Substitutions in a minibinder against a YozE SAM-like domain

The target is a bacterial YozE SAM-like domain-containing protein.

Target sequence: MDQIDKSFKQWISAFTVTDTNLGDLASDIARDPSFPDSSDKSVLMEYIIRKTHNSLVHRTLSAAIDLYHASDSE

Starting binder sequence: MRRRRRRFAENVTEEDVEPNFAPYLYLYSIVVRNPELRSVAERVTRETAEQLPGIDLNSLQGRYDFAVTFIDNVLLKVGELIEEKRRA

Computed backbone of the complex, before any changes:
């Protein structure tokens, strides 16, 4: 089981079924062909700040990236 | 982005389908196993209970509603905690 090889986009796609802000973000990412394939927080945050002014989206993405990296240490 | 069918109302439409708790439990496990985030989870649990004082945690719907609210609260609080650690 190579969960540590999942990209952030692959990892977050598992949560689209949740009825949460994370789930909404995951769905938006899946529908955004321009969303970077990077798992680097600085790259992803720079992108999302340019893409939208919605601070809830910014905070949700920031937390999701932190959870992604935290899951990597299992 | 809201749609007319982002989720069915709680009336009669989706009660035949068991909620999928697996992604919620997975997210919870990540949070509680991380020492920096665990205290956030404990605080948010109490805050979420206060937000939902009439919730019936003996029902599947009540447990689902709590899980949804809890995860949203944790995500917001994690973002606030990380921002504070970055030196005002």
């Amino acid at each position: 089981m190579d969960q540590i090889d999942k990209s952030f986009k692959q990892w977050i796609s598992a949560f689209t079924v949740t009825d949460t802000n994370l789930g909404d973000l995951a769905s938006d990412i899946a529908r955004d062909p321009s969303f970077p394939d990077s798992s680097d927080k600085s790259v992803l945050m720079e992108y999302i700040i340019r893409k939208t002014h919605n601070s809830l989206v910014h905070r949700t993405l920031s937390a999701a990236i932190d959870l992604y990296h935290a899951s990597d240490s299992e | 982005m809201r749609r007319r069918r982002r989720r069915f109302a709680e009336n009669v439409t989706e009660e035949d389908v068991e909620p999928n708790f697996a992604p919620y439990l997975y997210l919870y496990s990540i949070v509680v196993r991380n020492p920096e985030l665990r205290s956030v989870a404990e605080r948010v649990t109490r805050e979420t209970a206060e937000q939902l004082p009439g919730i019936d945690l003996n029902s599947l719907q009540g447990r689902y509603d709590f899980a949804v609210t809890f995860i949203d609260n944790v995500l917001l609080k994690v973002g606030e905690l990380i921002e504070e650690k970055r030196r005002a």

All structures and binding changes here are computational predictions, and none is confirmed by measurement.

1. The predicted binding call for V68->T, against the starting design, is no change. Binder V68, in helix 3, rests against D19 in a target loop. Threonine has nearly the same branched shape, with a hydroxyl in place of one methyl, and it keeps that contact while also reaching target T20. Nearby, binder I71 picks up target L22 as binder L27 lets go of it. The position seems to accept a small side chain whether polar or nonpolar. The starting sequence remains the working design.

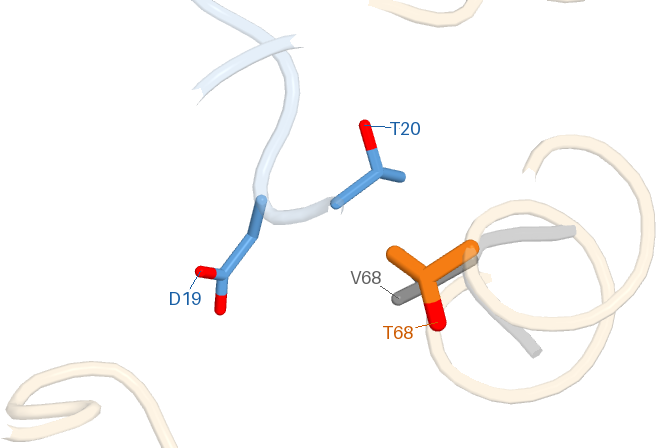
V68->T beside target D19 and T20, with the old side chain gray, the new one orange and target residues blue, as in all close-ups. These views use one predicted model apiece and draw its polar contacts as dashes; the text goes by what most predictions agree on, which may be fewer bonds.

2. With E15->R applied, binding to the target is predicted to be maintained. Binder E15, in helix 1, has no stable contact with the target, and arginine only grazes target D19. Reversing the charge near an aspartate could in principle supply a salt bridge, but none appears, probably because the position is too peripheral. The working design keeps E15.

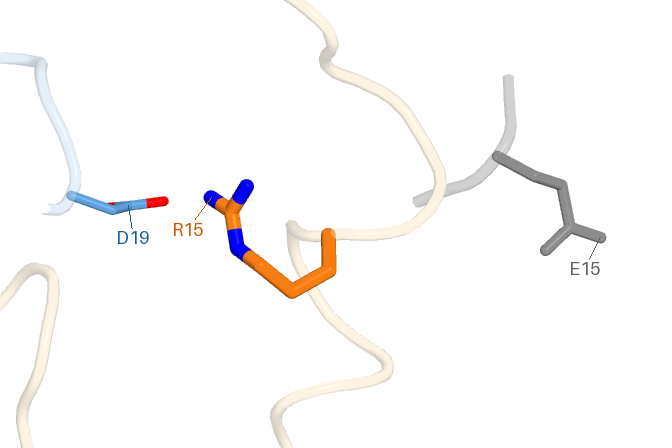
E15->R near target D19, with the old binder laid onto the new pose.

3. Variant N20->L is annotated as affinity-preserving in the prediction. Binder N20, in helix 1, makes no lasting target contact, whereas leucine leans on target T18. Binder L27 also trades target L22 for target L67, and binder Y24 loses both its hydrogen bond to the target D19 backbone and its contact with target T20. The new packing may simply offset what is lost along the loop. The substitution is not kept.

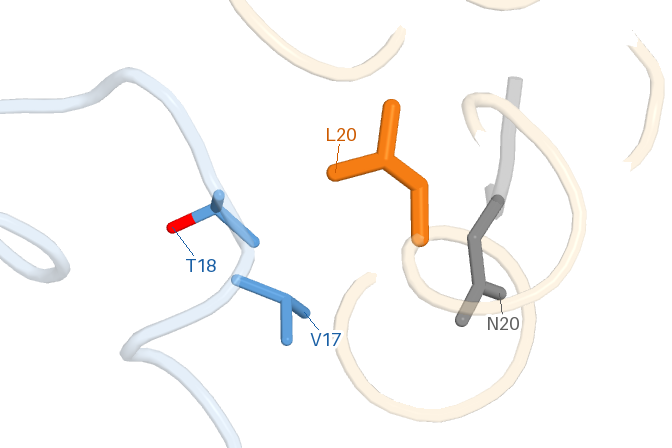
N20->L with target V17 and T18.

4. The modeled complex suggests that D72->Y, versus the working design, loosens binding to the target. Binder D72, in helix 3, lies against target T20 and N21 and hydrogen-bonds to the N21 backbone, where the target loop runs into a helix. The tyrosine variant yields no reliable pose, so its contacts cannot be read. A plausible explanation is that a long aromatic side chain cannot fit where a short polar one meets the backbone. D72 stays.

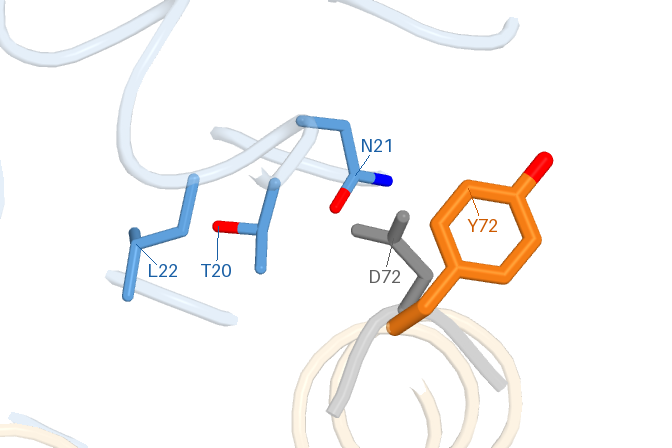
D72->Y with target T20, N21 and L22.

5. Y24->E is predicted to weaken binding to the target. Binder Y24, in helix 1, covers target T18 and T20 and hydrogen-bonds to the backbone of target D19. With glutamate, the binder cannot be placed on the target with confidence. The substitution removes a broad ring and brings a negative charge toward an acidic loop residue, and either could contribute to the loss. The working design retains Y24.

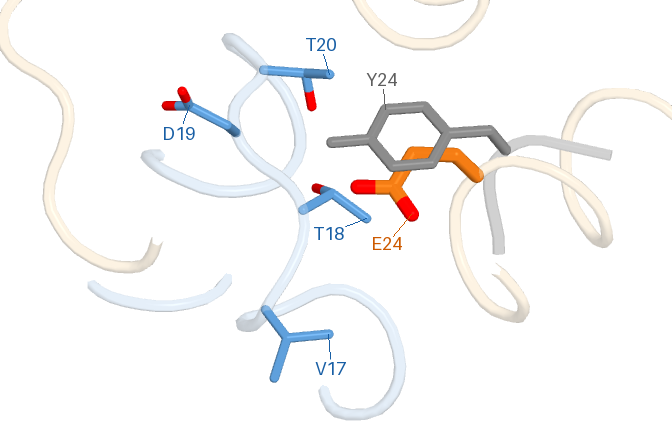
Y24->E with target V17, T18, D19 and T20.

6. The D72->N variant is expected to associate with the target more readily than the working design does. Asparagine preserves what aspartate does here, contacting target T20 and N21 and hydrogen-bonding to the N21 backbone, and binder L75 now reaches target N21 as well. The amide is almost the same size as the carboxylate, but it is neutral and can donate as well as accept hydrogen bonds. It may therefore be cheaper to bury, particularly with target D19 and D24 close by in sequence. Together with the tyrosine result, this suggests that the site prefers a compact polar group. D72->N enters the working design.

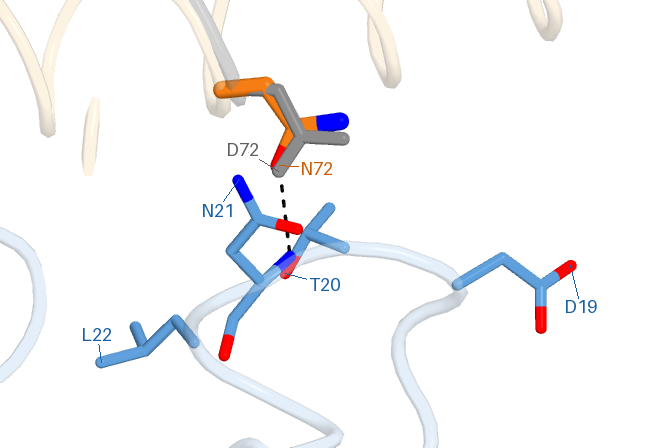
D72->N with target D19, T20, N21 and L22.

7. For M1->N, the computed binding call is no change. The first residue of the binder lies in a loop and has no persistent target contact as either methionine or asparagine. Exchanging a hydrophobic side chain for a polar one seems to matter little this far from the interface. The working design, carrying only D72->N, stands.

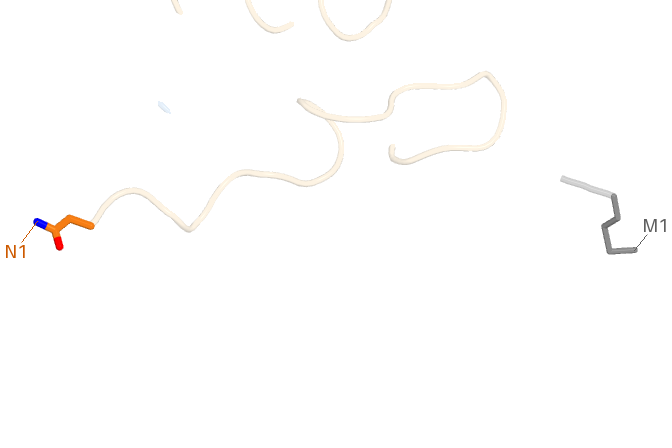
M1->N, with the old binder laid onto the new pose and no target residue close enough to draw.

8. With E80->T in place, modeled binding is maintained. Binder E80, in helix 3, does not steadily engage the target, while threonine forms a hydrogen bond to target R59. A salt bridge also appears between binder R33 and target E74, the last residue of the target chain. These additions bring no clear benefit, perhaps because polar pairs at the edge of an interface compete with water and gain little by forming. E80 is retained.

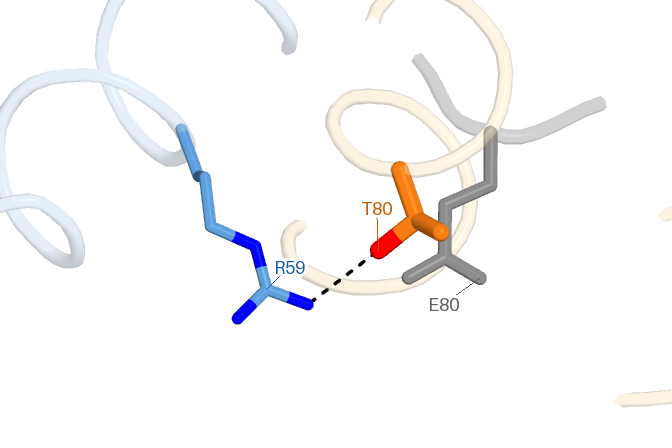
E80->T beside target R59.

9. Variant L27->Y is annotated as strongly affinity-lowering in the prediction. Binder L27, in helix 1, sits against target W11, F15 and L22, a hydrophobic cluster well suited to an aliphatic side chain. No trustworthy pose emerges for the tyrosine variant. Its longer, rigid ring probably crowds the cluster, and its hydroxyl may be buried without a partner, although neither can be checked without a dependable structure. The working design keeps L27.

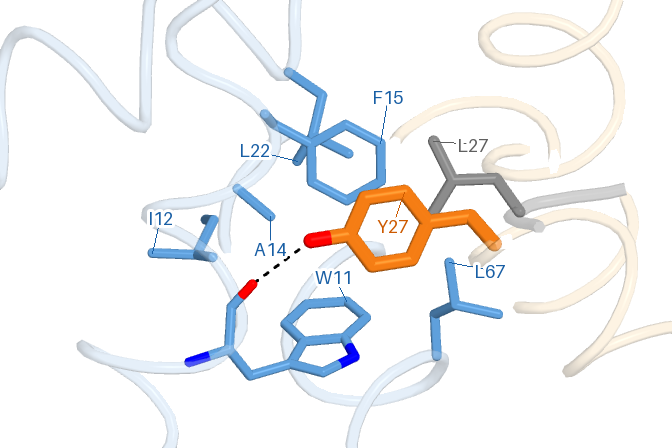
L27->Y among target W11, I12, A14, F15, L22 and L67.

10. Modeling suggests that L75->E, versus the working design, greatly loosens binding. Binder L75, in helix 3, contacts target N21, L22 and A63, bridging separate target helices over a largely nonpolar surface. The glutamate variant has no dependable docked arrangement. The likely cost is twofold: the leucine packing is gone, and a carboxylate would have to shed its water in a site that offers little compensation. L75 stays.

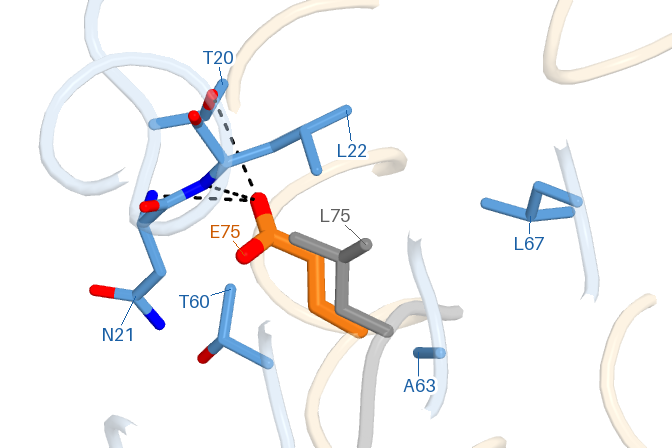
L75->E among target T20, N21, L22, T60, A63 and L67.

11. N72->H is predicted to weaken binding sharply. Binder N72 holds target T20 and N21 and bonds to the N21 backbone, but histidine only brushes N21 and makes no such bond. The disruption spreads along helix 3, with binder V68 losing target D19 and binder V78 losing target A63. Histidine is polar, so polarity alone does not appear to be enough. Both ring-bearing residues tried here fare worse than the short side chains they replace, which points to size and hydrogen-bond geometry as the constraints. N72 remains.

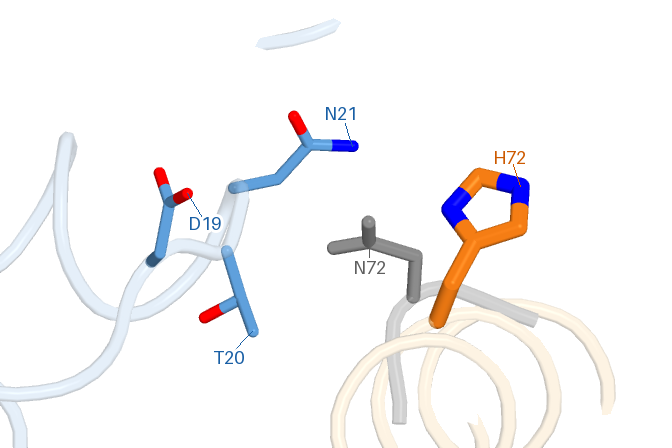
N72->H with target D19, T20 and N21.

12. The P19->D variant is expected to associate with the target more readily than the working design does. Binder P19, in helix 1, has no stable target contact, whereas the new aspartate lies against target V17, and the pose shifts. Binder N20 now contacts target T18 and hydrogen-bonds to the backbone of target D19, taking over interactions that binder Y24 loses. Binder L27 leaves target W11, and binder D16 comes close to target D19, a pairing of like charges that would ordinarily be unfavorable.

Replacing proline restores a backbone NH and relaxes a local constraint, which may let this part of helix 1 settle differently against the target loop. With gains and losses so mixed, the contacts do not single out a cause. P19->D joins D72->N in the working design.

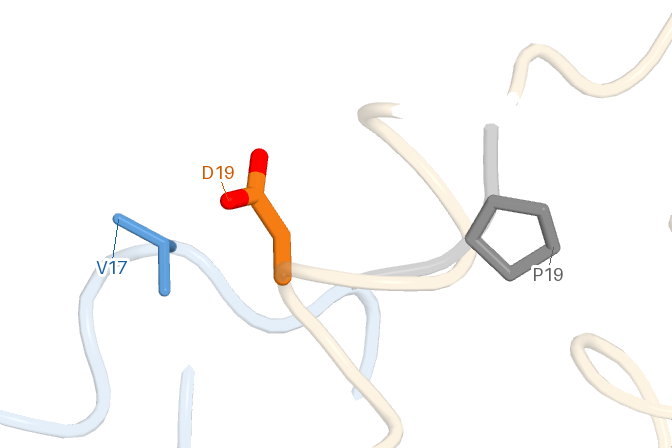
P19->D beside target V17, with the old binder laid onto the new pose.

13. The predicted call for R2->V is no change in binding. Binder R2, in the N-terminal loop, has no regular partner on the target, and valine makes only glancing contact with target D28. Although the target is acidic overall, this particular positive charge seems dispensable, possibly because it forms no salt bridge and a run of arginines follows it. The substitution is not carried forward.

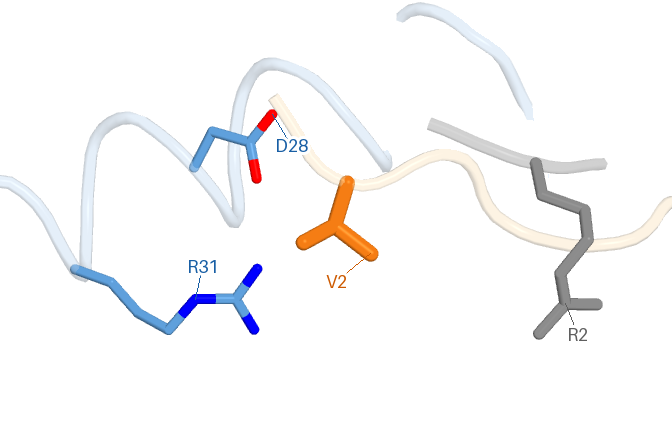
R2->V near target D28 and R31, with the old binder laid onto the new pose.

14. With P35->R applied, binding is expected to be maintained. Position 35, in binder helix 2, stays clear of the target as either proline or arginine. Elsewhere, binder L75 loses contact with target A64 and L67, without an evident penalty. Removing a proline is thus not helpful in itself, and unlike binder position 19, this one gives the replacement nothing on the target to reach. P35 is kept.

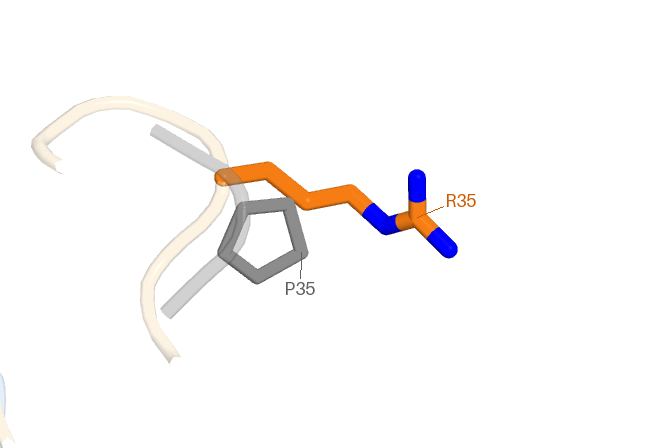
P35->R, with no target residue close enough to draw.

15. Variant L75->F is annotated as affinity-lowering by the computation. In the working design, binder L75 nestles among target L22, A63, A64 and L67. Phenylalanine keeps all of these and adds target T60, but binder V78 loses target L67. The larger ring may prop helix 3 away from the target and spoil the fit of its neighbor. Phenylalanine is less damaging than glutamate was in the earlier background, which fits a site that needs a nonpolar side chain first and the shape of leucine second. L75 stays.

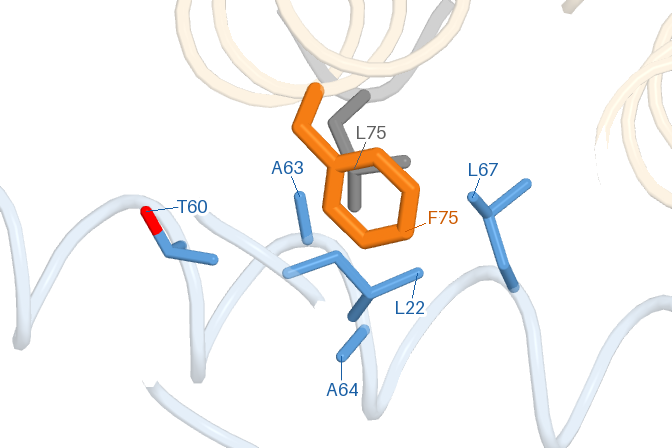
L75->F among target L22, T60, A63, A64 and L67.

16. The modeled complex suggests that G79->F, versus the working design, tightens binding. Binder G79, a turn along helix 3 from L75, has no side chain and makes only faint contact with target A63. Phenylalanine extends over target R59 and S62. An aromatic ring can lie favorably along an arginine side chain, and here it appears to fill space that glycine leaves empty. Replacing glycine may also steady the helix. The residue that seems too bulky at position 75 apparently has room at 79. G79->F is added to the working design, alongside P19->D and D72->N.

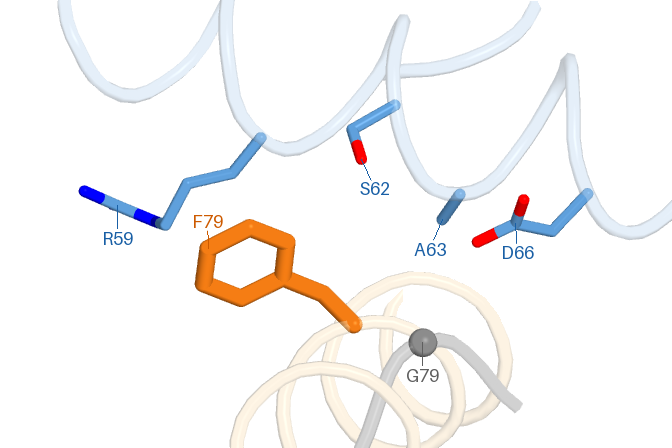
G79->F with target R59, S62, A63 and D66.

17. V44->A is predicted to leave binding to the target unchanged. Binder position 44 lies in helix 2, and neither valine nor alanine has a lasting target contact. Trimming the side chain removes nothing from the interface and seems not to disturb the helices that form it. V44 is retained.

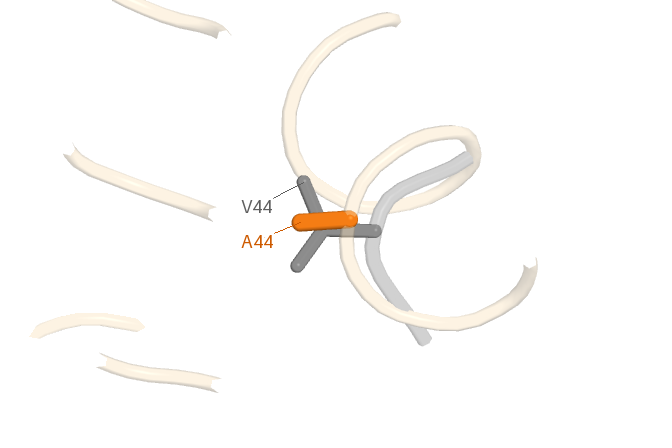
V44->A, with no target residue close enough to draw.

18. The M1->N variant, now made on a background that includes P19->D and G79->F, is expected to associate about as readily as the working design. Once again, neither methionine nor asparagine at the binder terminus engages the target steadily. The changes at the interface have apparently given this position no new role, and M1 stays.

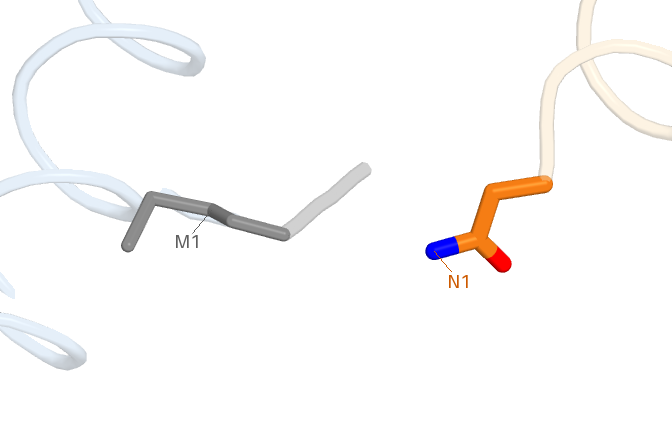
M1->N on the later background, with the old binder laid onto the new pose and no target residue close enough to draw.

The best design overall carries P19->D, D72->N and G79->F. It is predicted to bind far better than the starting design, and its interface is modeled with confidence.

Final binder sequence: MRRRRRRFAENVTEEDVEDNFAPYLYLYSIVVRNPELRSVAERVTRETAEQLPGIDLNSLQGRYDFAVTFINNVLLKVFELIEEKRRA

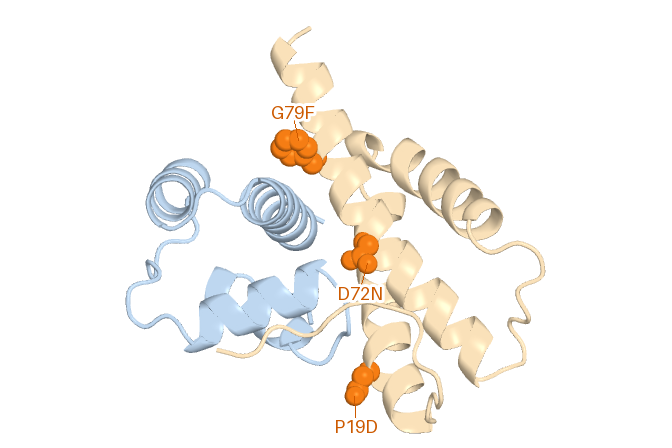
The whole final complex, with the target pale blue, the binder pale orange and the side chains that differ from the start as orange spheres.

The predictions favor a binder that combines short polar side chains along the target stretch from V17 to N21 with closely fitted nonpolar ones on the neighboring helices. At binder position 72, asparagine is preferred, and in the final model it hydrogen-bonds to both the backbone and the side chain of target N21. Aspartate is favored over proline at binder position 19, in a pose where binder N20 bonds to the target D19 backbone. Binder Y64 also bonds to target D19, while binder V68 and I71 lie against target T20.

On the helices, the predictions favor leucine at binder position 27, against target F15, and at position 75, among target L22, T60, A63, A64 and L67. They also favor phenylalanine over glycine at position 79, across target R59 and S62. Binder P23, Y26, I30, V78 and I82 extend this surface, though no variant tests them.

The predictions disfavor rings at binder position 72, tyrosine at 27, and glutamate or phenylalanine at 75. Glutamate at 24 is also disfavored, at least in the starting pose, where tyrosine covers the target loop. Substitutions at the N-terminus, in helix 2 and at peripheral positions 15 and 80 make little predicted difference. An added contact appears most useful when it fills open space without displacing its neighbors.